# Nanobody mutants against a *Pricia* tail protein

The target was a tail protein from *Pricia* sp., possibly a single domain of it.

Target sequence: MSALRENAITLLESAVVDLQNADPKTTVFTVPTGKTMVVTHVVIRSPSGSLAGGTDFDIGSGANADTWRQTISLTSMTAVTDYMVIPSIAATPVKYTLEAAAAAFGIKPITGATADVTATMDVFGYLF

Starting nanobody, numbered sequentially along the chain: QVQLVESGGGLVQAGGSLRLSCAASGFTVRNYDIYWYRQAPGKEREWVAAIEPYAGDPEYADSVKGRFTISRDNAKNTVYLQMNSLKPEDTAVYYCYVVLYQKYWGQGTQVTVSA

Predicted complex (target, then binder):
């Protein structure tokens, strides 16, 4: 009998991510060996400057970071005190694929911010 | 302090090979995405290759797929770029890059490919 639930939704990892133009993915969390991940939501916070121009970001694993959410706009985050909560679903229920062991989950600018800017990305979910 | 030091650039004829090294200090290369970028004269810096943390997969720009290989030696805290079948279009200053608390760039190493 476990004293703790392994499936509790938690903050899995935080990392600084590169949100400038069309750069390769920044990985936030790599799924541990023997585990599978459900991502429930992501928070983008503490930008180093304005994310204006950042109209297209993909979030997920793989080279294109596109297994979870696609075409996320961050352009409205123009102040360093702004944050955005990105849920797993945009409008109606959408099927997502579980993130397998060794998956490197992160964010890739497709059309990133015009300024040389970073932010902190929090990945929330659970492992099983 | 975080430092990235590239080496291994030089002059080579088309079809030749070079291996670039990026020696890192102040952080553990195993734990981060490590990138190679290049910048040709008069052009914007462009992404070349990346390697994911831990035992993660490498990724490549379309222009270098099949010719370049990125790898990591965790014991030496060093990332490599093996460049084969070099073309004059590969002529550039090559930089390694990492995002930690902020963005960090190496000083660059010149690669020149003669026709």
């Amino acid at each position: 009998m476990s004293a703790l639930r392994e499936n509790a939704i938690t903050l899995l990892e935080s990392a600084v991510v590169d949100l400038q133009n069309a750069d390769p993915k920044t990985t936030v969390f790599t799924v541990p060996t023997g585990k599978t991940m459900v991502v429930t939501h992501v928070v983008i916070r503490s930008p180093s400057g304005s994310l204006a121009g950042g109209t297209d970001f993909d979030i997920g694993s793989g080279a294109n970071a596109d297994t979870w959410r696609q075409t996320i706009s961050l352009t409205s985050m123009t102040a360093v005190t702004d944050y955005m909560v990105i849920p797993s679903i945009a409008a109606t229920p959408v099927k997502y694929t579980l993130e397998a062991a060794a998956a490197a989950f992160g964010i890739k600018p497709i059309t990133g911010a015009t300024a040389d800017v970073t932010a902190t990305m929090d990945v929330f979910g659970y492992l099983f | 302090q975080v430092q990235l030091v590239e080496s291994g650039g030089g002059l080579v004829q088309a079809g030749g090979s070079l291996r670039l090294s990026c020696a890192a200090s102040g952080f553990t290369v195993r734990n981060y995405d490590i990138y190679w970028y290049r910048q040709a004269p008069g052009k914007e810096r462009e992404w070349v290759a990346a390697i994911e943390p831990y035992a993660g997969d490498p990724e490549y720009a379309d222009s270098v797929k099949g010719r370049f290989t990125i790898s990591r030696d965790n014991a030496k805290n060093t990332v490599y770029l093996q460049m084969n079948s070099l073309k004059p279009e590969d002529t550039a200053v090559y930089y390694c890059y990492v995002v930690l608390y902020q963005k960090y760039w190496g000083q660059g190493t010149q690669v020149t490919v003669s026709a």

All structures and binding effects described here came from computation rather than measurement.

## 1. D33F + Y35Q

In the nanobody's CDR1, Asp33 lay against target Thr27, hydrogen bonding to its side chain and backbone. Nanobody Tyr35 rested on target Pro24 and bonded to the Lys25 backbone. Predicted binding was sharply reduced, and the starting design remained the baseline. No reliable pose emerged. Phenylalanine cannot reproduce aspartate's hydrogen bonds, a plausible cause, although Gln35 may have contributed.

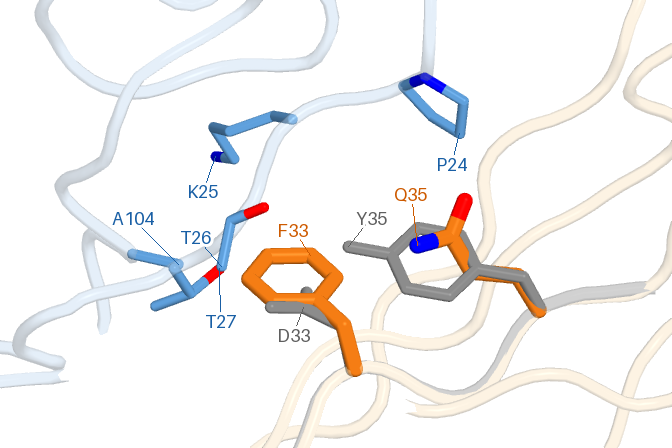
D33F + Y35Q overlaid on the baseline pose near target Pro24, Lys25 and Thr27, with old side chains gray, new ones orange and target residues blue. These views use one predicted model apiece and draw its polar contacts as dashes; the discussion ignores those that don't recur across predictions.

## 2. Y35S + Y54E

This mutant removed Tyr35 from target Pro24 and Lys25 and replaced CDR2 Tyr54, which leaned on target Thr30. The pair was predicted to be neutral and was not kept. Ser35 only grazed Pro24, while Glu54 maintained the Thr30 contact, suggesting that neither ring was essential.

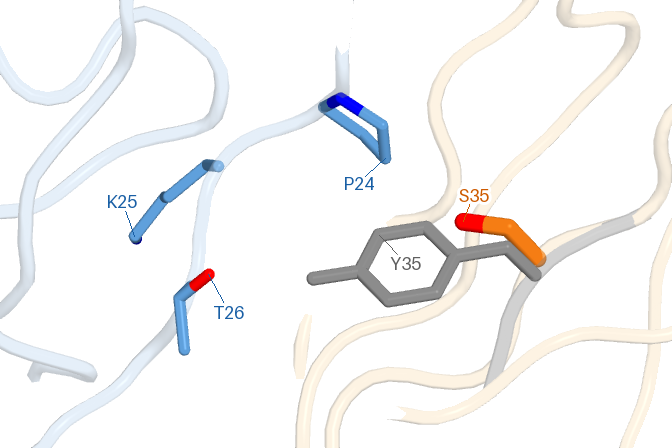
Y35S beside target Pro24, Lys25 and Thr26.

## 3. R30S + Y97A

CDR1 Arg30 had no persistent target contact, whereas CDR3 Tyr97 hydrogen bonded to target Asp18. Predicted binding improved, and this mutant became the baseline. Neither new residue engaged the target steadily, but nanobody Lys103 gained a salt bridge to target Asp23 while losing its packing against Asp116. Removing the ring may have let the lysine settle differently among these acidic residues, though an effect of Ser30 could not be excluded.

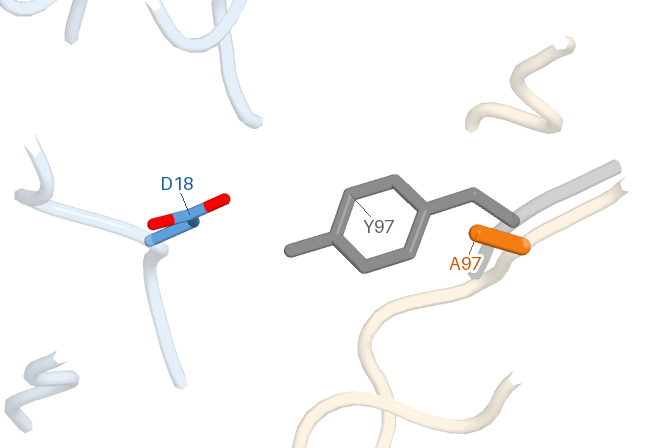
Y97A beside target Asp18.

## 4. D33F + V99T + Y101L

Asp33, the partner of target Thr27, was changed along with two CDR3 residues: Val99, which packed against target Val16 and Val17, and Tyr101, which brushed Val16. The combination was predicted to be strongly deleterious and was discarded. The nanobody could not be placed with confidence. D33F was shared with mutant 1, again implicating the lost hydrogen bonds, but a polar threonine might also have suited the target's valines poorly.

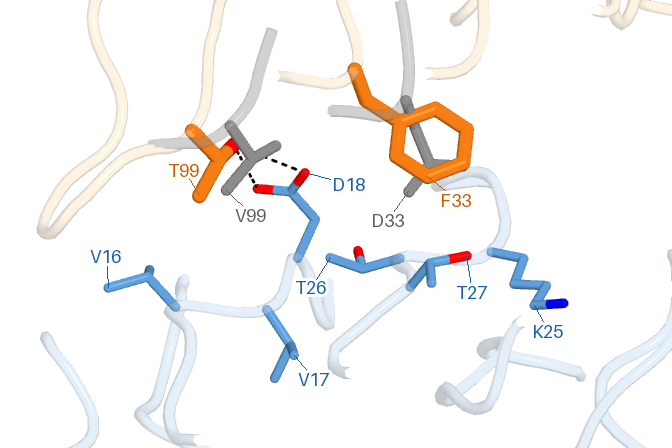
D33F + V99T with target Val16, Val17 and Thr27.

## 5. Y54V + A97Y + Y101D

In the baseline, Tyr54 contacted target Thr30, Ala97 had no steady partner and Tyr101 skimmed target Val16. These changes left predicted binding essentially unchanged and were not adopted. Val54 and Asp101 made much the same contacts as their predecessors, and Tyr97 recovered its bond to target Asp18. Nanobody Lys103 regained packing on target Asp116 but lost its bonds to Gln20 and Asp23. Nanobody Tyr37 also lost a bond to Asp23, which Trp47 now touched. Gains and losses may have cancelled.

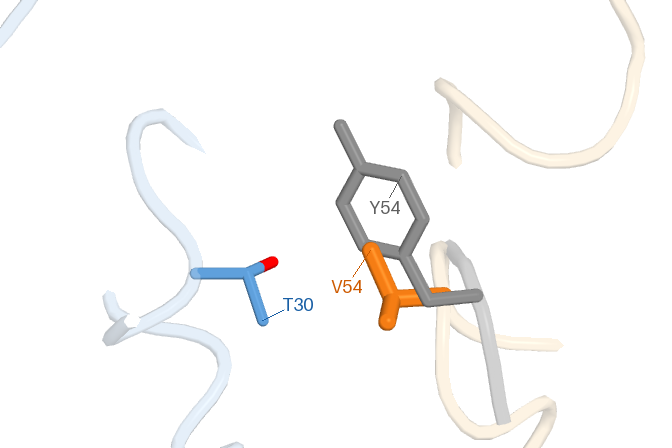
Y54V beside target Thr30.

## 6. Y35S + L100F

Tyr35, the contact for target Pro24 and Lys25, was changed together with CDR3 Leu100, which hardly reached target Val16. Predicted binding fell, so the baseline stood. Ser35 and Phe100 made only marginal contact. Elsewhere, nanobody Asp33 and Ala50 gained packing on target Thr26 and Pro24, respectively, and nanobody Glu59 traded target Ala63 for a salt bridge with Lys108. Ser35 had been tolerated in mutant 2, which cast some suspicion on Phe100, but the contacts did not explain the decline.

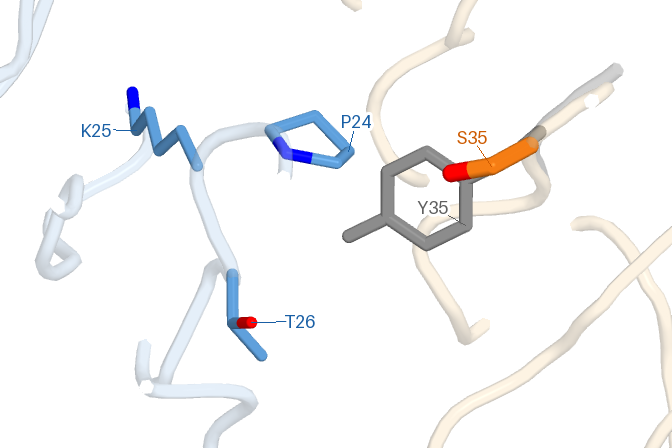
Y35S near target Pro24, Lys25 and Thr26.

## 7. Y54R + L100Y + Y101W

Tyr54 rested on target Thr30, while Leu100 and Tyr101 lay at the fringe of target Val16. Replacing all three was predicted to be highly deleterious, and the mutant was dropped. Arg54 retained little contact with Thr30, the larger rings gained nothing at Val16, and nanobody Lys103 lost its hydrogen bond to target Gln20. Poorer packing at position 54 or an altered CDR3 conformation could have been responsible.

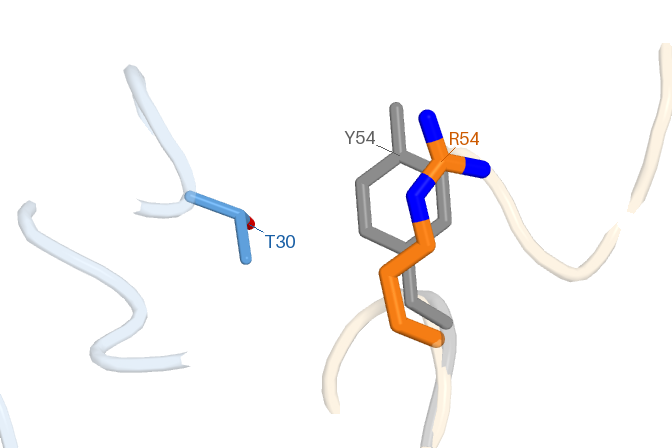
Y54R beside target Thr30.

## 8. D33R + Y35H + P53V

Asp33 and CDR2 Pro53 both met target Thr27, and Tyr35 covered nearby Pro24 and the Lys25 backbone. A large loss of binding was predicted, leaving the baseline in place. No dependable pose was found. Arginine is longer than aspartate and donates hydrogen bonds rather than accepting them, so it probably fitted poorly at Thr27, although the other changes were not tested separately.

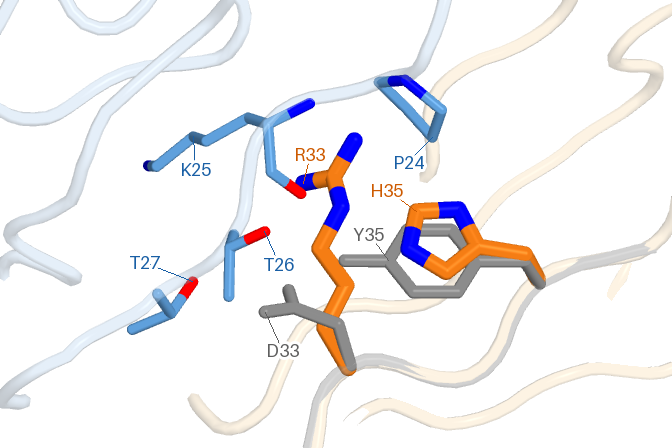
D33R + Y35H overlaid on the baseline pose near target Pro24, Lys25 and Thr27.

## 9. Y35I + P53I

Isoleucine replaced both Tyr35, at target Pro24 and Lys25, and Pro53, at target Thr27. Predicted binding dropped steeply, and neither change was retained. The binding pose was uncertain even with Asp33 intact. Proline may have held CDR2 in a shape suited to Thr27, or a branched side chain may have fitted badly at position 35.

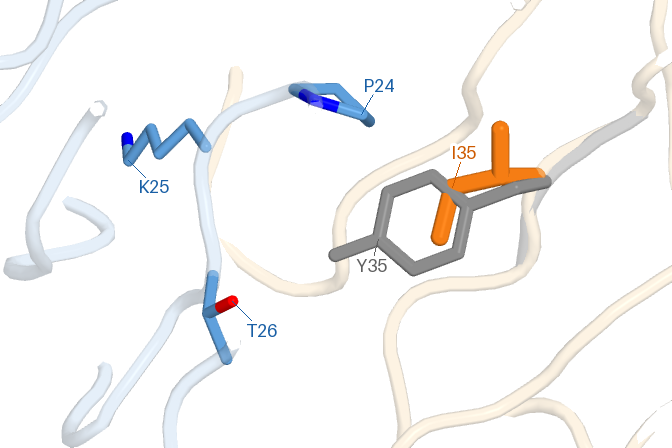
Y35I overlaid on the baseline pose near target Pro24, Lys25 and Thr26.

## 10. Y54I + A97R + Y101D

The changes fell on Tyr54, against target Thr30, on Ala97, which lacked a stable contact, and on Tyr101, at the edge of target Val16. Together they were predicted to be beneficial, and all three entered the baseline. Arg97 formed salt bridges with target Asp18 and Asp23, Ile54 preserved the Thr30 packing and Asp101 remained peripheral. The neutral mutant 5 had differed only in carrying Val54 and Tyr97. Charge pairing by Arg97 was therefore the likeliest explanation, with a possible contribution from Ile54.

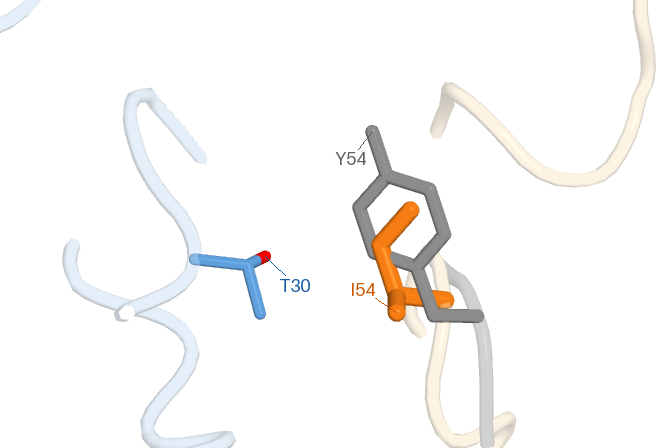
Y54I beside target Thr30.

## 11. D33S + V99A

This mutant shortened Asp33, which bonded to target Thr27, and Val99, which packed against target Val16. Predicted binding was greatly reduced, and the baseline was kept. The model gave no trustworthy pose. Serine may have been too short to replace the carboxylate's bonds, and alanine too small to cover Val16. As serine is smaller than aspartate, excess bulk seemed unlikely to be the whole problem at position 33.

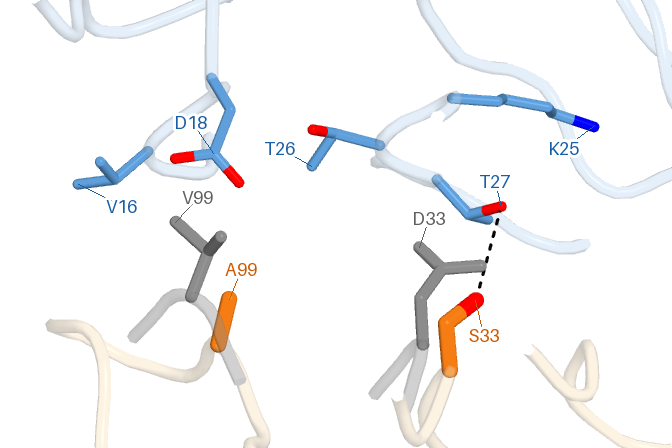
D33S + V99A with target Val16 and Thr27.

## 12. I54E + E59I + D101Y

Ile54 and Glu59 of CDR2 contacted target Thr30 and Ala63, respectively, and Asp101 lightly touched target Val16. The predicted effect was neutral, so the changes were not carried forward. Each replacement kept the same contact despite a change in charge, suggesting that these positions did not depend on specific charge pairing.

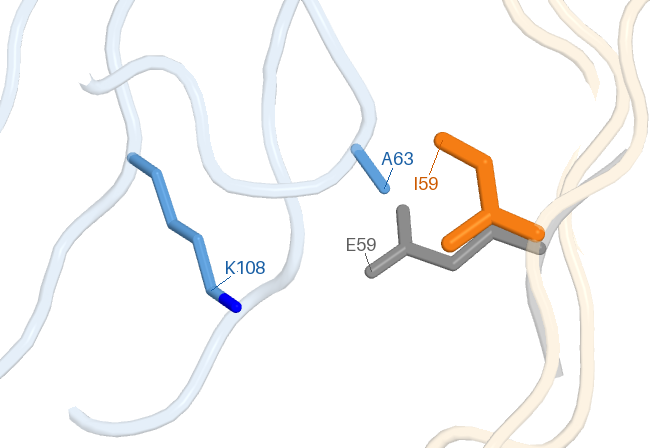
E59I near target Ala63 and Lys108.

## 13. Y35D + A55Y

Tyr35 still engaged target Pro24 and Lys25, whereas CDR2 Ala55 made no lasting contact. This pair improved predicted binding and became the baseline. Tyr55 packed against target Thr30 and Ala102 and hydrogen bonded to Thr33, while Asp35 lost the Lys25 bond and only brushed Pro24. A ring able to cover small side chains and reach a polar partner probably supplied the gain, although A55Y was not tested alone.

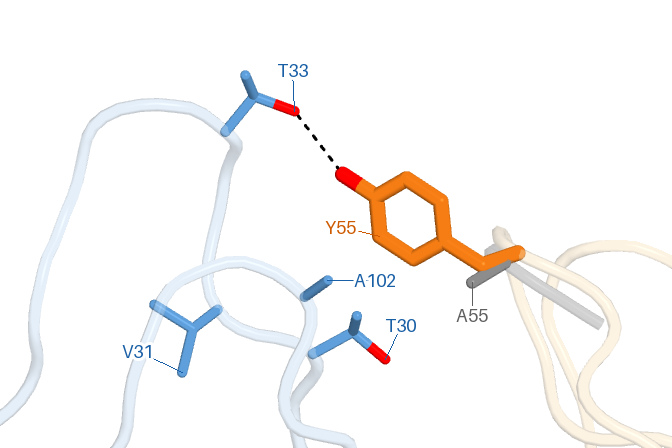
A55Y with target Thr30, Thr33 and Ala102.

## 14. R97K + L100I + K103N

Arg97 paired with target Asp18 and Asp23 and lay against Pro24, while Leu100 grazed target Val16. Lys103 formed salt bridges with target Asp18, Asp23 and Asp116, bonded to Gln20 and packed against Asp18 and Thr118. Predicted binding was markedly reduced, and the mutant was set aside. Lys97 preserved the salt bridges but not the Pro24 contact, Ile100 stayed marginal, and nanobody Asp33 gained packing on target Thr26. Asn103 managed only a hydrogen bond to target Asp116, so losing lysine's charge and reach was the most likely cause.

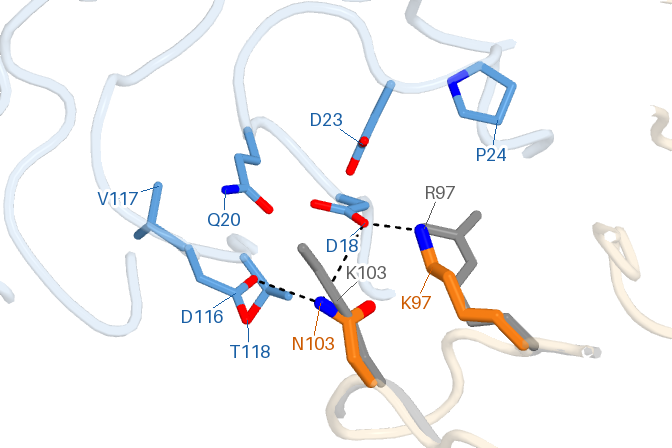
K103N + R97K with target Asp18, Gln20, Asp23, Pro24 and Asp116.

## 15. P53T + K103R

Pro53 sat against target Thr27, and Lys103 lay among the target's aspartates, Gln20 and Thr118. Changing both was predicted to be severely deleterious, and the baseline was retained. No convincing pose was obtained despite the conserved positive charge. The broader arginine may have fitted poorly, but loss of Pro53, shared with mutants 8 and 9, was also a plausible cause.

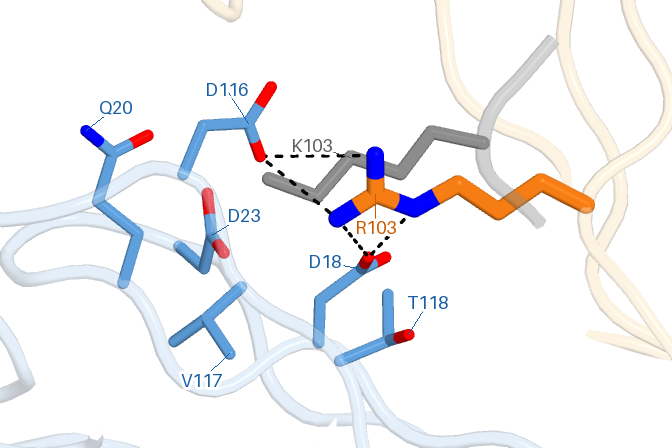
K103R with target Asp18, Gln20, Asp23, Asp116 and Thr118.

## Final design and target preferences

Mutant 13 was the best design overall, with a confidently modelled interface and much better predicted binding than the starting nanobody. It carried R30S + Y35D + Y54I + A55Y + Y97R + Y101D.

Final sequence: QVQLVESGGGLVQAGGSLRLSCAASGFTVSNYDIDWYRQAPGKEREWVAAIEPIYGDPEYADSVKGRFTISRDNAKNTVYLQMNSLKPEDTAVYYCRVVLDQKYWGQGTQVTVSA

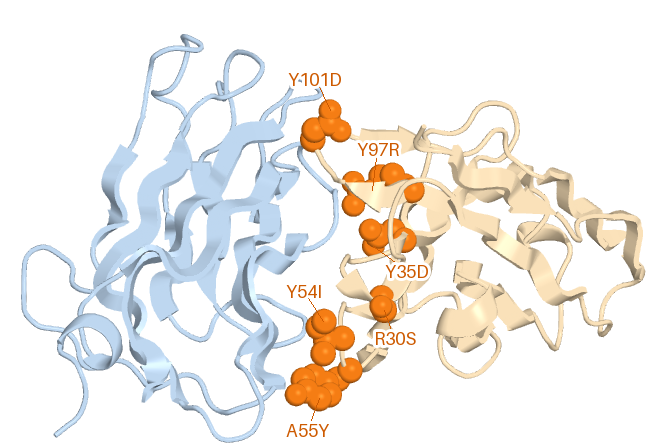
The final complex, with the target pale blue, the nanobody pale orange and side chains that differ from the start shown as orange spheres.

The predictions favored long, positively charged nanobody side chains at the target's acidic patch: Arg97 for Asp18 and Asp23, and Lys103 for both of these and Asp116. They also favored the hydrogen-bonding carboxylate of Asp33 and the compact ring of Pro53 at target Thr27, the nonpolar Val99 at target Val16, and Tyr55 spanning target Thr30, Thr33 and Ala102. Supporting contacts came from nanobody Tyr37 at target Asp23, Trp47 at Pro24 and Glu52 at Lys25, none of which was varied.

Nanobody positions 54, 59 and 101 appeared more permissive, and position 35 accepted small polar residues in some combinations. The predictions argued against replacing Asp33, Pro53, Val99 or Lys103, since every mutant that did so fared far worse, and gave no support to Arg54 or to replacing Leu100. Because all changes were made in combination, these individual preferences remained inferences.